# Reading a nanobody interface on small nuclear ribonucleoprotein F

The surface our binder covers on small nuclear ribonucleoprotein F is mostly beta strand, bordered by loops and a short stretch of helix. It offers exposed backbone, aliphatic and aromatic side chains, and a scattering of polar and charged groups. The binder is a nanobody of 125 residues.

The target sequence: MSAGMPINPKPFLNGLTGKPVLVKLKWGQEYKGFLVSVDGYMNMQLANTEEVIEGSVTGNLGEVLIRCNNVLYIKGMEDDDEEGEMRD

The starting nanobody: QVQLVESGGGSVQAGGSLRLSCAASGKIDDLGSVGWFRQAPGKEREGVAALFTLDGRTYYADSVKGRFTVSLDNAKNTVYLQMNSLKPEDTALYYCAAIYLSIDRPLRPEFYDYWGQGTQVTVSA

Co-folded model of the target and the binder:
Amino acid sequence: MSAGMPINPKPFLNGLTGKPVLVKLKWGQEYKGFLVSVDGYMNMQLANTEEVIEGSVTGNLGEVLIRCNNVLYIKGMEDDDEEGEMRD
Amino acid sequence: QVQLVESGGGSVQAGGSLRLSCAASGKIDDLGSVGWFRQAPGKEREGVAALFTLDGRTYYADSVKGRFTVSLDNAKNTVYLQMNSLKPEDTALYYCAAIYLSIDRPLRPEFYDYWGQGTQVTVSA
């Protein structure tokens, strides 16, 4: 993509922007939040971020930045209507 | 998985200086936020200073601004707290803590996942 920016966000991550997501880190932590943005290094900014331990929310961290190298996976939280995911 | 070990505590007279070290077992660049916290007897644990490993941004409690400096040495996998102009009120057990996120309120101890065992700082009048 642009030579001045390392890369554009991947199409998968672009599709999740503005949506609730679950992020699992390589180190075992899980977080829920809204994916606000993804930068050119694939770092992810989440809003209204909650830490999840064994299926239970244990705290609200607010806005956070997650470094790409710590991510095991990220997925959308609601898949009831694929076309509705980006609508509001 | 990160383990944190604090060192550098001790006794000093008021006006003196100490440097605390927080050594990390994993790569410190993988961490998002590293913070220093302290707890005096009978008081709640409070944030002292914090640092984001991604961009080096630092945060300080008002009570220590201008006296304490937090810094990172990536080559040694260590975060430091330089404490100058120490006061008896700085007497406490000092902890290093970390989390794999850059968090927007980094002086809040409840947001941190990993904690060291602490190092005692005692400042005599």

Residues are numbered sequentially along each chain, without an antibody numbering scheme. Every structure here is computed, and every effect on binding is judged from those models rather than measured.

At the start, the binder's CDR3 lies along the target's Glu63 to Ile66 and also reaches Trp27, Gln29, Tyr31 and Leu61. CDR1 meets the target's Trp27, Arg67, Asn69 and Asn70, while CDR2 rests against Arg67. Each variant carries one mutation in the binder and is compared with the parent, meaning the best design so far.

## 1. Ile99 to Tyr

How would you characterise the impact of Ile99 to Tyr on the bound state? It is predicted to be greatly destabilised. In the parent, this CDR3 isoleucine only grazes the target's Tyr31. With tyrosine, the model cannot place the binder with confidence, so there are no new contacts to interpret. The ring may be too bulky for this position.

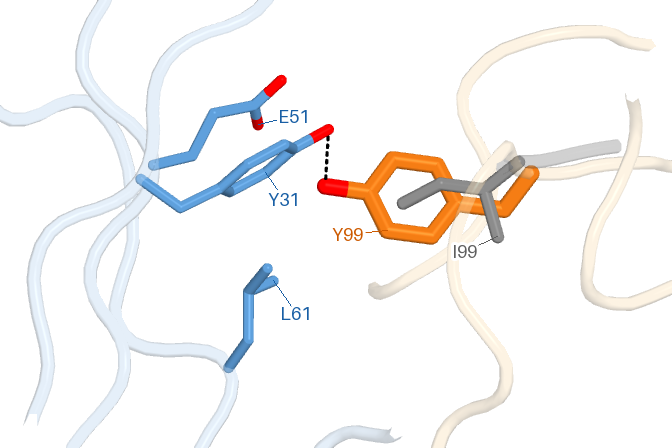
Ile99 to Tyr near the target's Tyr31, Glu51 and Leu61, with the old side chain in gray, the new one in orange and target residues in blue. Only one of the repeated predictions is pictured each time, with dashes for its possible hydrogen bonds; a bond that most other predictions lack is treated as absent in the text.

## 2. Ser33 to Thr

Is Ser33 to Thr beneficial, detrimental or neutral? Beneficial, the prediction says. Neither residue at this CDR1 position keeps steady contact with the target, so the contacts do not explain the gain. Threonine's branched side chain might steady the binder's own structure. Thr33 is carried forward in the new parent.

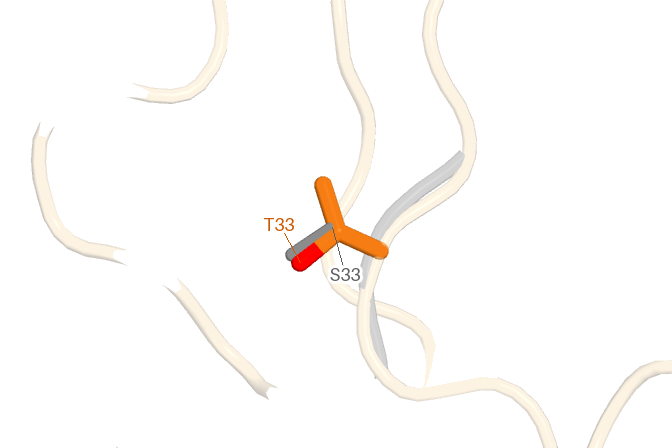
Ser33 to Thr, with no target residue close enough to be drawn.

## 3. Ile103 to Trp

Would Ile103 to Trp hurt how this binder sticks to the target? Yes, it is predicted to hurt. The CDR3 isoleucine brushes the target's Leu61, Glu63 and Val64, whereas tryptophan settles against Leu61 and Val64. The binder's Val-facing neighbourhood shifts too: Leu101 and Arg105 gain contacts with Leu61, and Phe111 with the target's Gly59.

However, the binder's Leu101 loses the target's Ile66, and its Asp104 loses a hydrogen bond to the Glu63 backbone. The large ring seems to buy its new packing by disturbing the loop's fit. Ile103 stays.

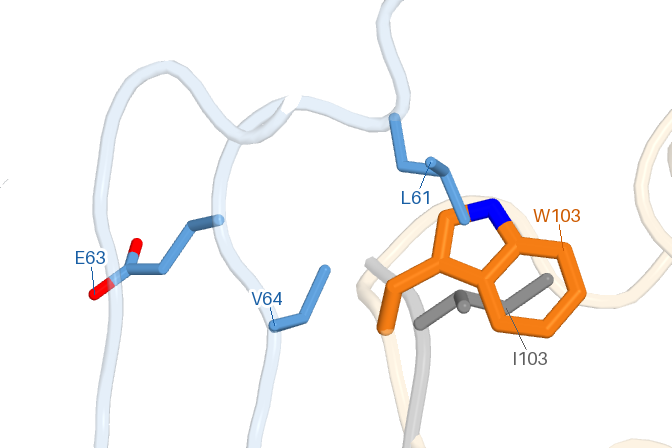
Ile103 to Trp beside the target's Leu61, Glu63 and Val64.

## 4. Tyr100 to Gly

Does Tyr100 to Gly make this a better binder? No, it is predicted to make a far worse one. The CDR3 tyrosine lies against the target's Trp27, and glycine has no side chain to offer in its place. Its backbone hydrogen bonds to the target's Asn70, and the binder's Asp30 comes against Trp27, but these evidently fall short. Losing the aromatic contact is a likely cause, and glycine may also loosen the loop.

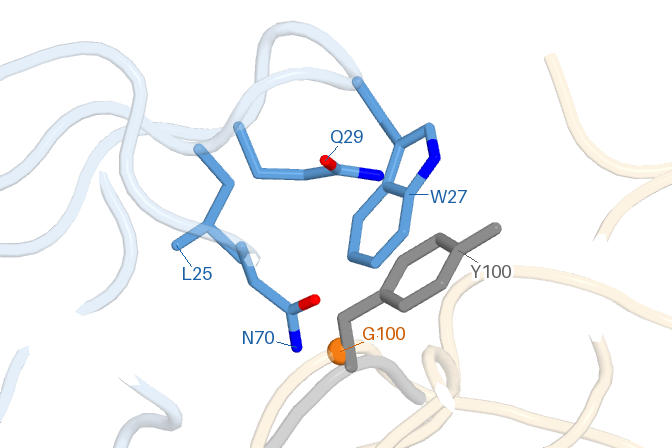
Tyr100 to Gly among the target's Leu25, Trp27, Gln29 and Asn70.

## 5. Ser102 to Glu

What does Ser102 to Glu do to the bound state? In the model, it stabilises it. This CDR3 serine pairs backbone to backbone with the target's Leu65, as neighbouring strands do. Glutamate keeps that hydrogen bond and also lies against Leu65.

No salt bridge appears, so the benefit plausibly comes from the longer side chain, whose methylene groups can cover part of a leucine. Glu102 joins Thr33 in the parent.

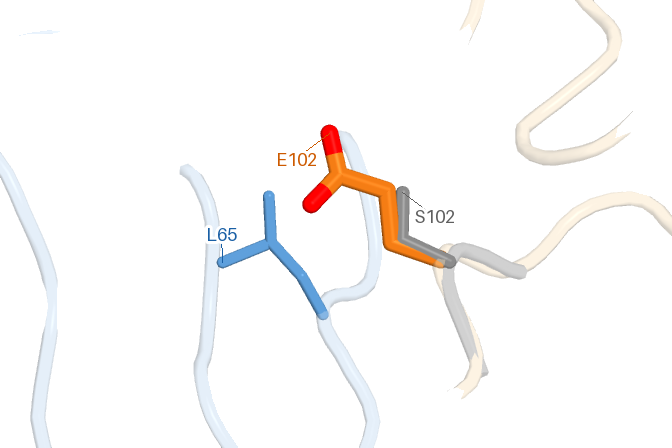
Ser102 to Glu next to the target's Leu65.

## 6. Leu101 to Val

Which word fits Leu101 to Val: beneficial, detrimental or neutral? The computed effect is beneficial. Leucine sits in a hydrophobic patch formed by the target's Tyr31, Val64 and Ile66, and the smaller valine reaches the same residues. Next door in CDR3, the backbone of Tyr100 gains a hydrogen bond to the target's Asn70.

Valine favours extended backbone conformations and may let this stretch seat more comfortably. The parent now carries Thr33, Val101 and Glu102.

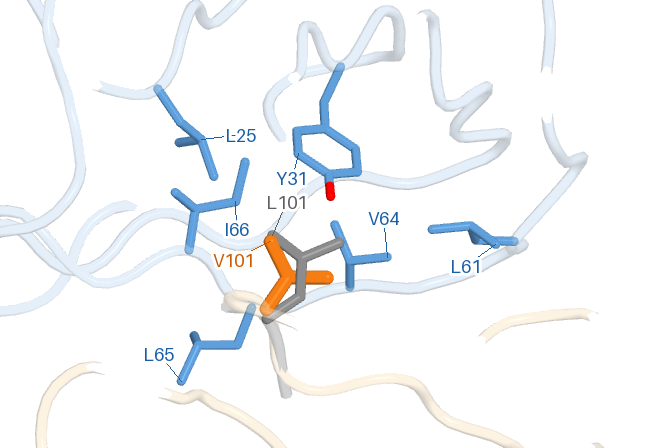
Leu101 to Val amid the target's Leu25, Tyr31, Leu61, Val64, Leu65 and Ile66.

## 7. Asp104 to Glu

Would Asp104 to Glu weaken the binder's hold? No, the models suggest no real effect. The CDR3 aspartate hydrogen bonds to the backbone of the target's Glu63 and rests against that residue, despite their like charges. Glutamate keeps the bonding and packing without the close approach of charges, while the binder's Arg105 loses its hydrogen bond to the target's Leu61 backbone. These changes may cancel, or both may be minor. Asp104 stays.

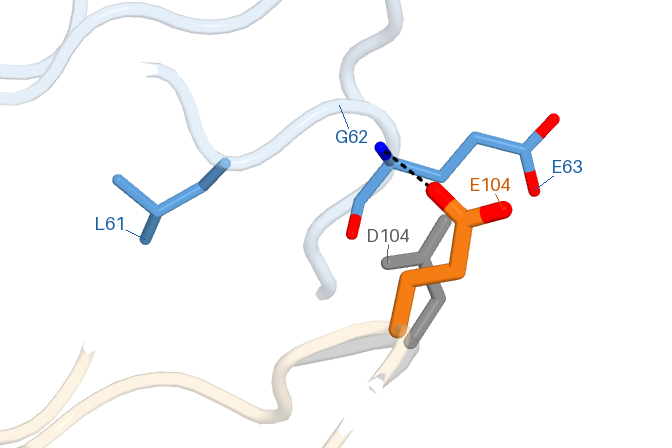
Asp104 to Glu alongside the target's Leu61, Gly62 and Glu63.

## 8. Arg105 to Ser

Do we get a better binder from Arg105 to Ser? No, it is predicted to be much the same. The CDR3 arginine hydrogen bonds to the backbone of the target's Leu61, whereas serine makes no lasting contact. The binder's Asp104 also drops a bond to the target's Glu63 backbone, though their backbone pairing survives. The lost bonds appear to be worth little, perhaps because water can replace them.

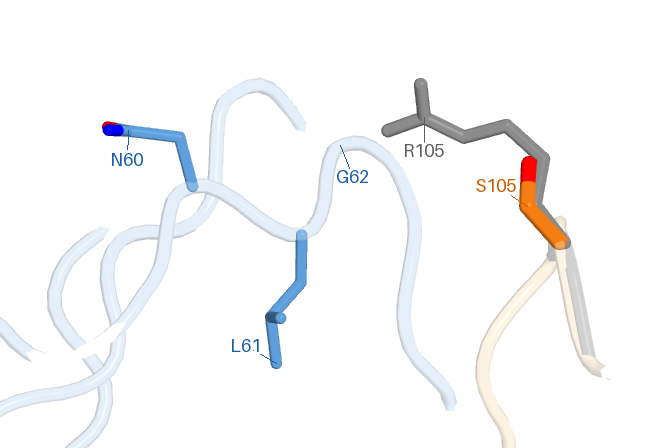
Arg105 to Ser near the target's Asn60, Leu61 and Gly62.

## 9. Tyr100 to Asp

How does the bound state respond to Tyr100 to Asp? It is strongly destabilised in the prediction. Aspartate touches the target's Leu25 and Trp27 but lacks the parent's backbone bond to Asn70. The binder's Asp30 moves against Trp27, and its Asp113 loses a hydrogen bond to the target's Gln29.

Touching a surface is different from suiting it. A small charged group is probably a poor substitute for a ring beside these nonpolar side chains, where it must give up some of its water.

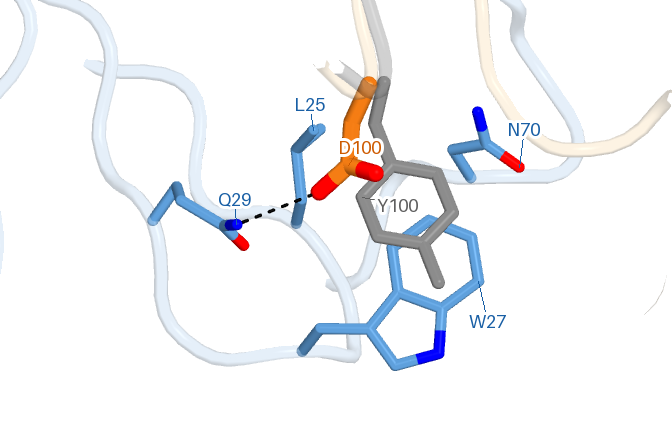
Tyr100 to Asp among the target's Leu25, Trp27, Gln29 and Asn70.

## 10. Asp104 to Asn

Would you call Asp104 to Asn beneficial, detrimental or neutral? Neutral, by the models. Asparagine removes the like charge beside the target's Glu63 while keeping the backbone pairing and the packing. The additional bond to the Glu63 backbone goes, as does the bond from the binder's Arg105 to the target's Leu61. Since neutralising this residue brings no net gain, the repulsion is probably not a major burden.

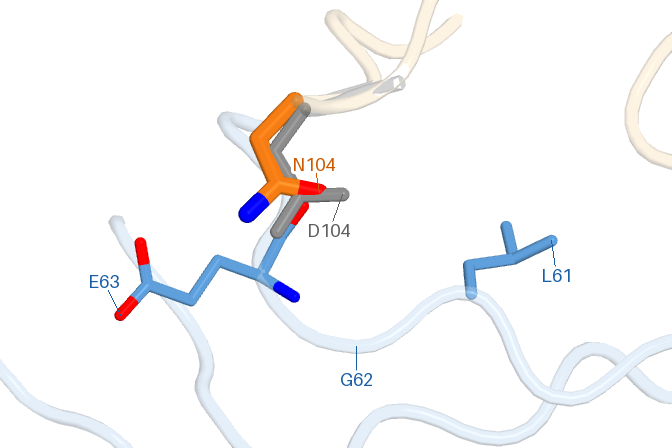
Asp104 to Asn alongside the target's Leu61, Gly62 and Glu63.

## 11. Phe111 to Glu

Would Phe111 to Glu hurt binding? No, it is expected to have little effect. The CDR3 phenylalanine leans on the target's Leu61, and glutamate does so too. Elsewhere, the binder's Gln1 gains contact with the target's Trp27, and its Asp113 loses the bond to Gln29. Tolerance of so different a side chain suggests an exposed contact, where a carboxylate can remain in water.

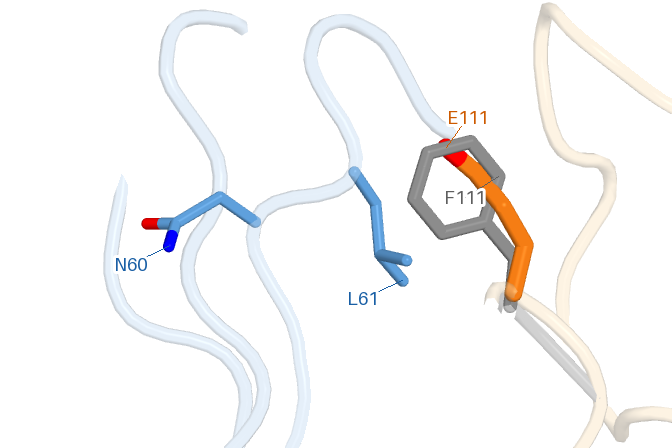
Phe111 to Glu by the target's Asn60 and Leu61.

## 12. Asp113 to Asn

Does Asp113 to Asn improve the binder? No, the prediction is essentially unchanged. This CDR3 aspartate hydrogen bonds to the target's Gln29 but sits near the like charge of Glu51. Asparagine, whose amide can donate hydrogen bonds, bonds to both. The chemistry looks tidier, and the contacts do not explain why it brings no gain. The parent keeps Asp113.

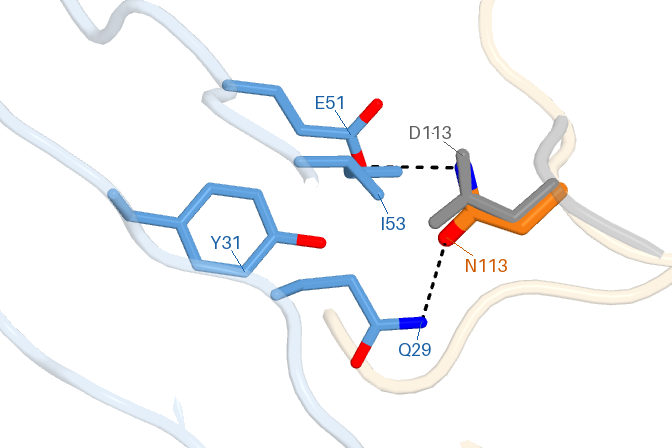
Asp113 to Asn facing the target's Gln29, Tyr31, Glu51 and Ile53.

## 13. Asp104 to Ser

What is the impact of Asp104 to Ser on the bound state? The modelled stability is about the same. Serine keeps aspartate's hydrogen bonds and packing with the target's Glu63 and sheds the charge, while the binder's Arg105 again loses its bond to Leu61. Aspartate, glutamate, asparagine and serine all preserve the backbone pairing, which suggests that the main chain does the work here.

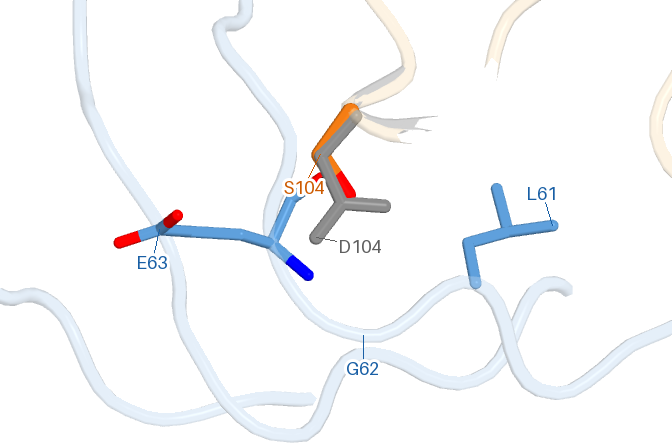
Asp104 to Ser alongside the target's Leu61, Gly62 and Glu63.

## 14. Tyr100 to Ile

Beneficial, detrimental or neutral: which describes Tyr100 to Ile? It is predicted to be detrimental. Isoleucine still lies against the target's Trp27, and it touches Asn70 but loses the backbone hydrogen bond to it. The binder's Ile103 gains contact with the target's Leu61, and its Arg105 bonds to the Asn60 backbone. The penalty is smaller than with aspartate, so hydrophobic bulk seems to replace part of what tyrosine provides.

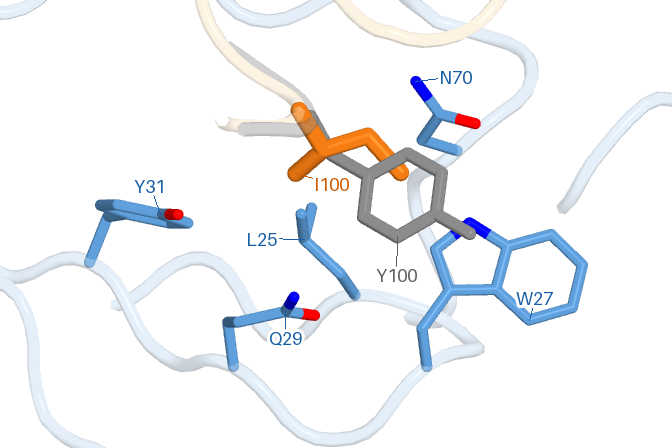
Tyr100 to Ile among the target's Leu25, Trp27, Gln29, Tyr31 and Asn70.

## 15. Tyr100 to Val

Would Tyr100 to Val loosen the binder's grip? Yes, it is expected to. Valine touches the target's Leu25 and Trp27 and retains the backbone bond to Asn70, so that bond alone is not enough. Hydrogen bonds from the binder's Thr53 to the target's Arg67, and from its Asp113 to Gln29, disappear. What glycine, aspartate, isoleucine and valine all lack is a broad aromatic face for Trp27, the likeliest common explanation.

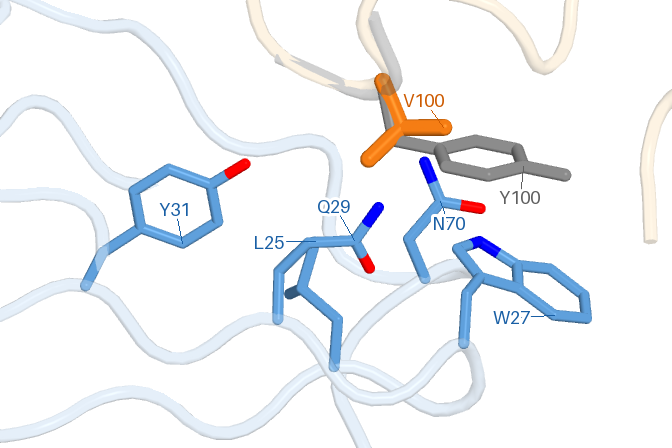
Tyr100 to Val among the target's Leu25, Trp27, Gln29, Tyr31 and Asn70.

## 16. Phe111 to Leu

Is the binder better with Phe111 to Leu? No, its predicted binding is about the same. Leucine takes over the contact with the target's Leu61, and the backbone of the binder's Leu31 gains a hydrogen bond to the target's Arg67. With both leucine and glutamate tolerated, position 111 appears not to need a ring.

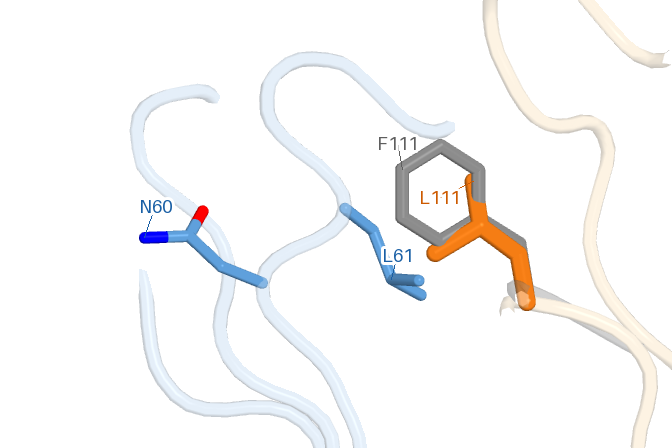
Phe111 to Leu by the target's Asn60 and Leu61.

## 17. Arg105 to Lys

How would you describe the bound state after Arg105 to Lys? It is predicted to be practically unaltered. Lysine keeps the positive charge but loses arginine's bond to the target's Leu61 backbone and finds no steady partner. Taken with the serine variant, this suggests that neither the bond nor the charge contributes much.

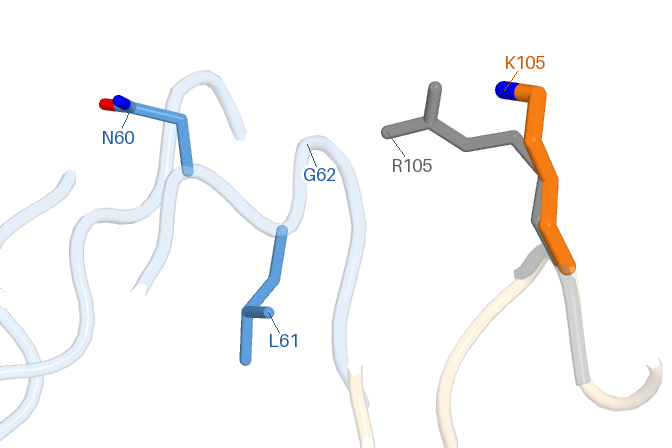
Arg105 to Lys near the target's Asn60, Leu61 and Gly62.

## 18. Ile99 to Tyr

On the present parent, is Ile99 to Tyr beneficial, detrimental or neutral? The prediction is strongly detrimental. Isoleucine only skims the target's Tyr31, Glu51 and Leu61, whereas tyrosine presses against them and hydrogen bonds to Tyr31 and Glu51. Meanwhile, the binder's Asp104 and Arg105 lose bonds to the backbones of the target's Glu63 and Leu61.

Similar losses were tolerated in the Arg105 to Ser variant, so they hardly explain this result. Crowding by the ring would fit its poor showing on both parents, but the contacts do not establish that.

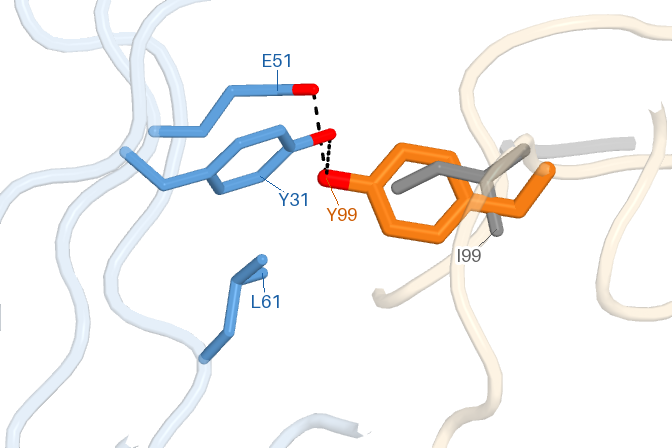
Ile99 to Tyr against the target's Tyr31, Glu51 and Leu61.

## What this target wants from a binder

The best design overall is variant 6, which combines Ser33 to Thr, Leu101 to Val and Ser102 to Glu. It is predicted to bind far better than the starting nanobody, and its interface is modelled with confidence.

Its sequence: QVQLVESGGGSVQAGGSLRLSCAASGKIDDLGTVGWFRQAPGKEREGVAALFTLDGRTYYADSVKGRFTVSLDNAKNTVYLQMNSLKPEDTALYYCAAIYVEIDRPLRPEFYDYWGQGTQVTVSA

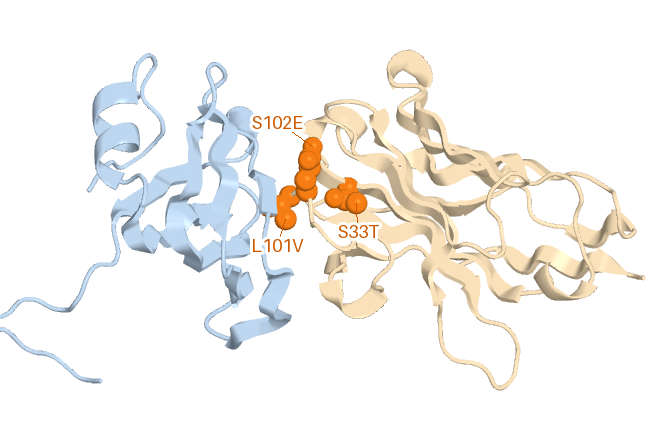
The whole final complex, with the target in pale blue, the binder in pale orange and the side chains that differ from the start as orange spheres.

The predictions favor a CDR3 that pairs with the target's backbone at Glu63 and Leu65, through binder positions 104 and 102. Beside that pairing, they favor an aromatic tyrosine at 100 against the target's Trp27, a compact valine at 101 in the Tyr31, Val64 and Ile66 patch, and the longer glutamate over serine at 102 against Leu65. Threonine is preferred at 33, apparently indirectly. The binder's Asp29, Asp30, Thr53 and Leu54 engage the target's Arg67, Asn69 and Asn70, and its Tyr114 bonds to Gln29, though none of these positions was varied.

Binder positions 104, 105, 111 and 113 accept the substitutions tried, and removing like charges at 104 or 113 brings no predicted gain. The models argue against giving up the ring at 100, especially for glycine or aspartate, and against replacing the isoleucines at 99 and 103 with large aromatics, even when these add contacts.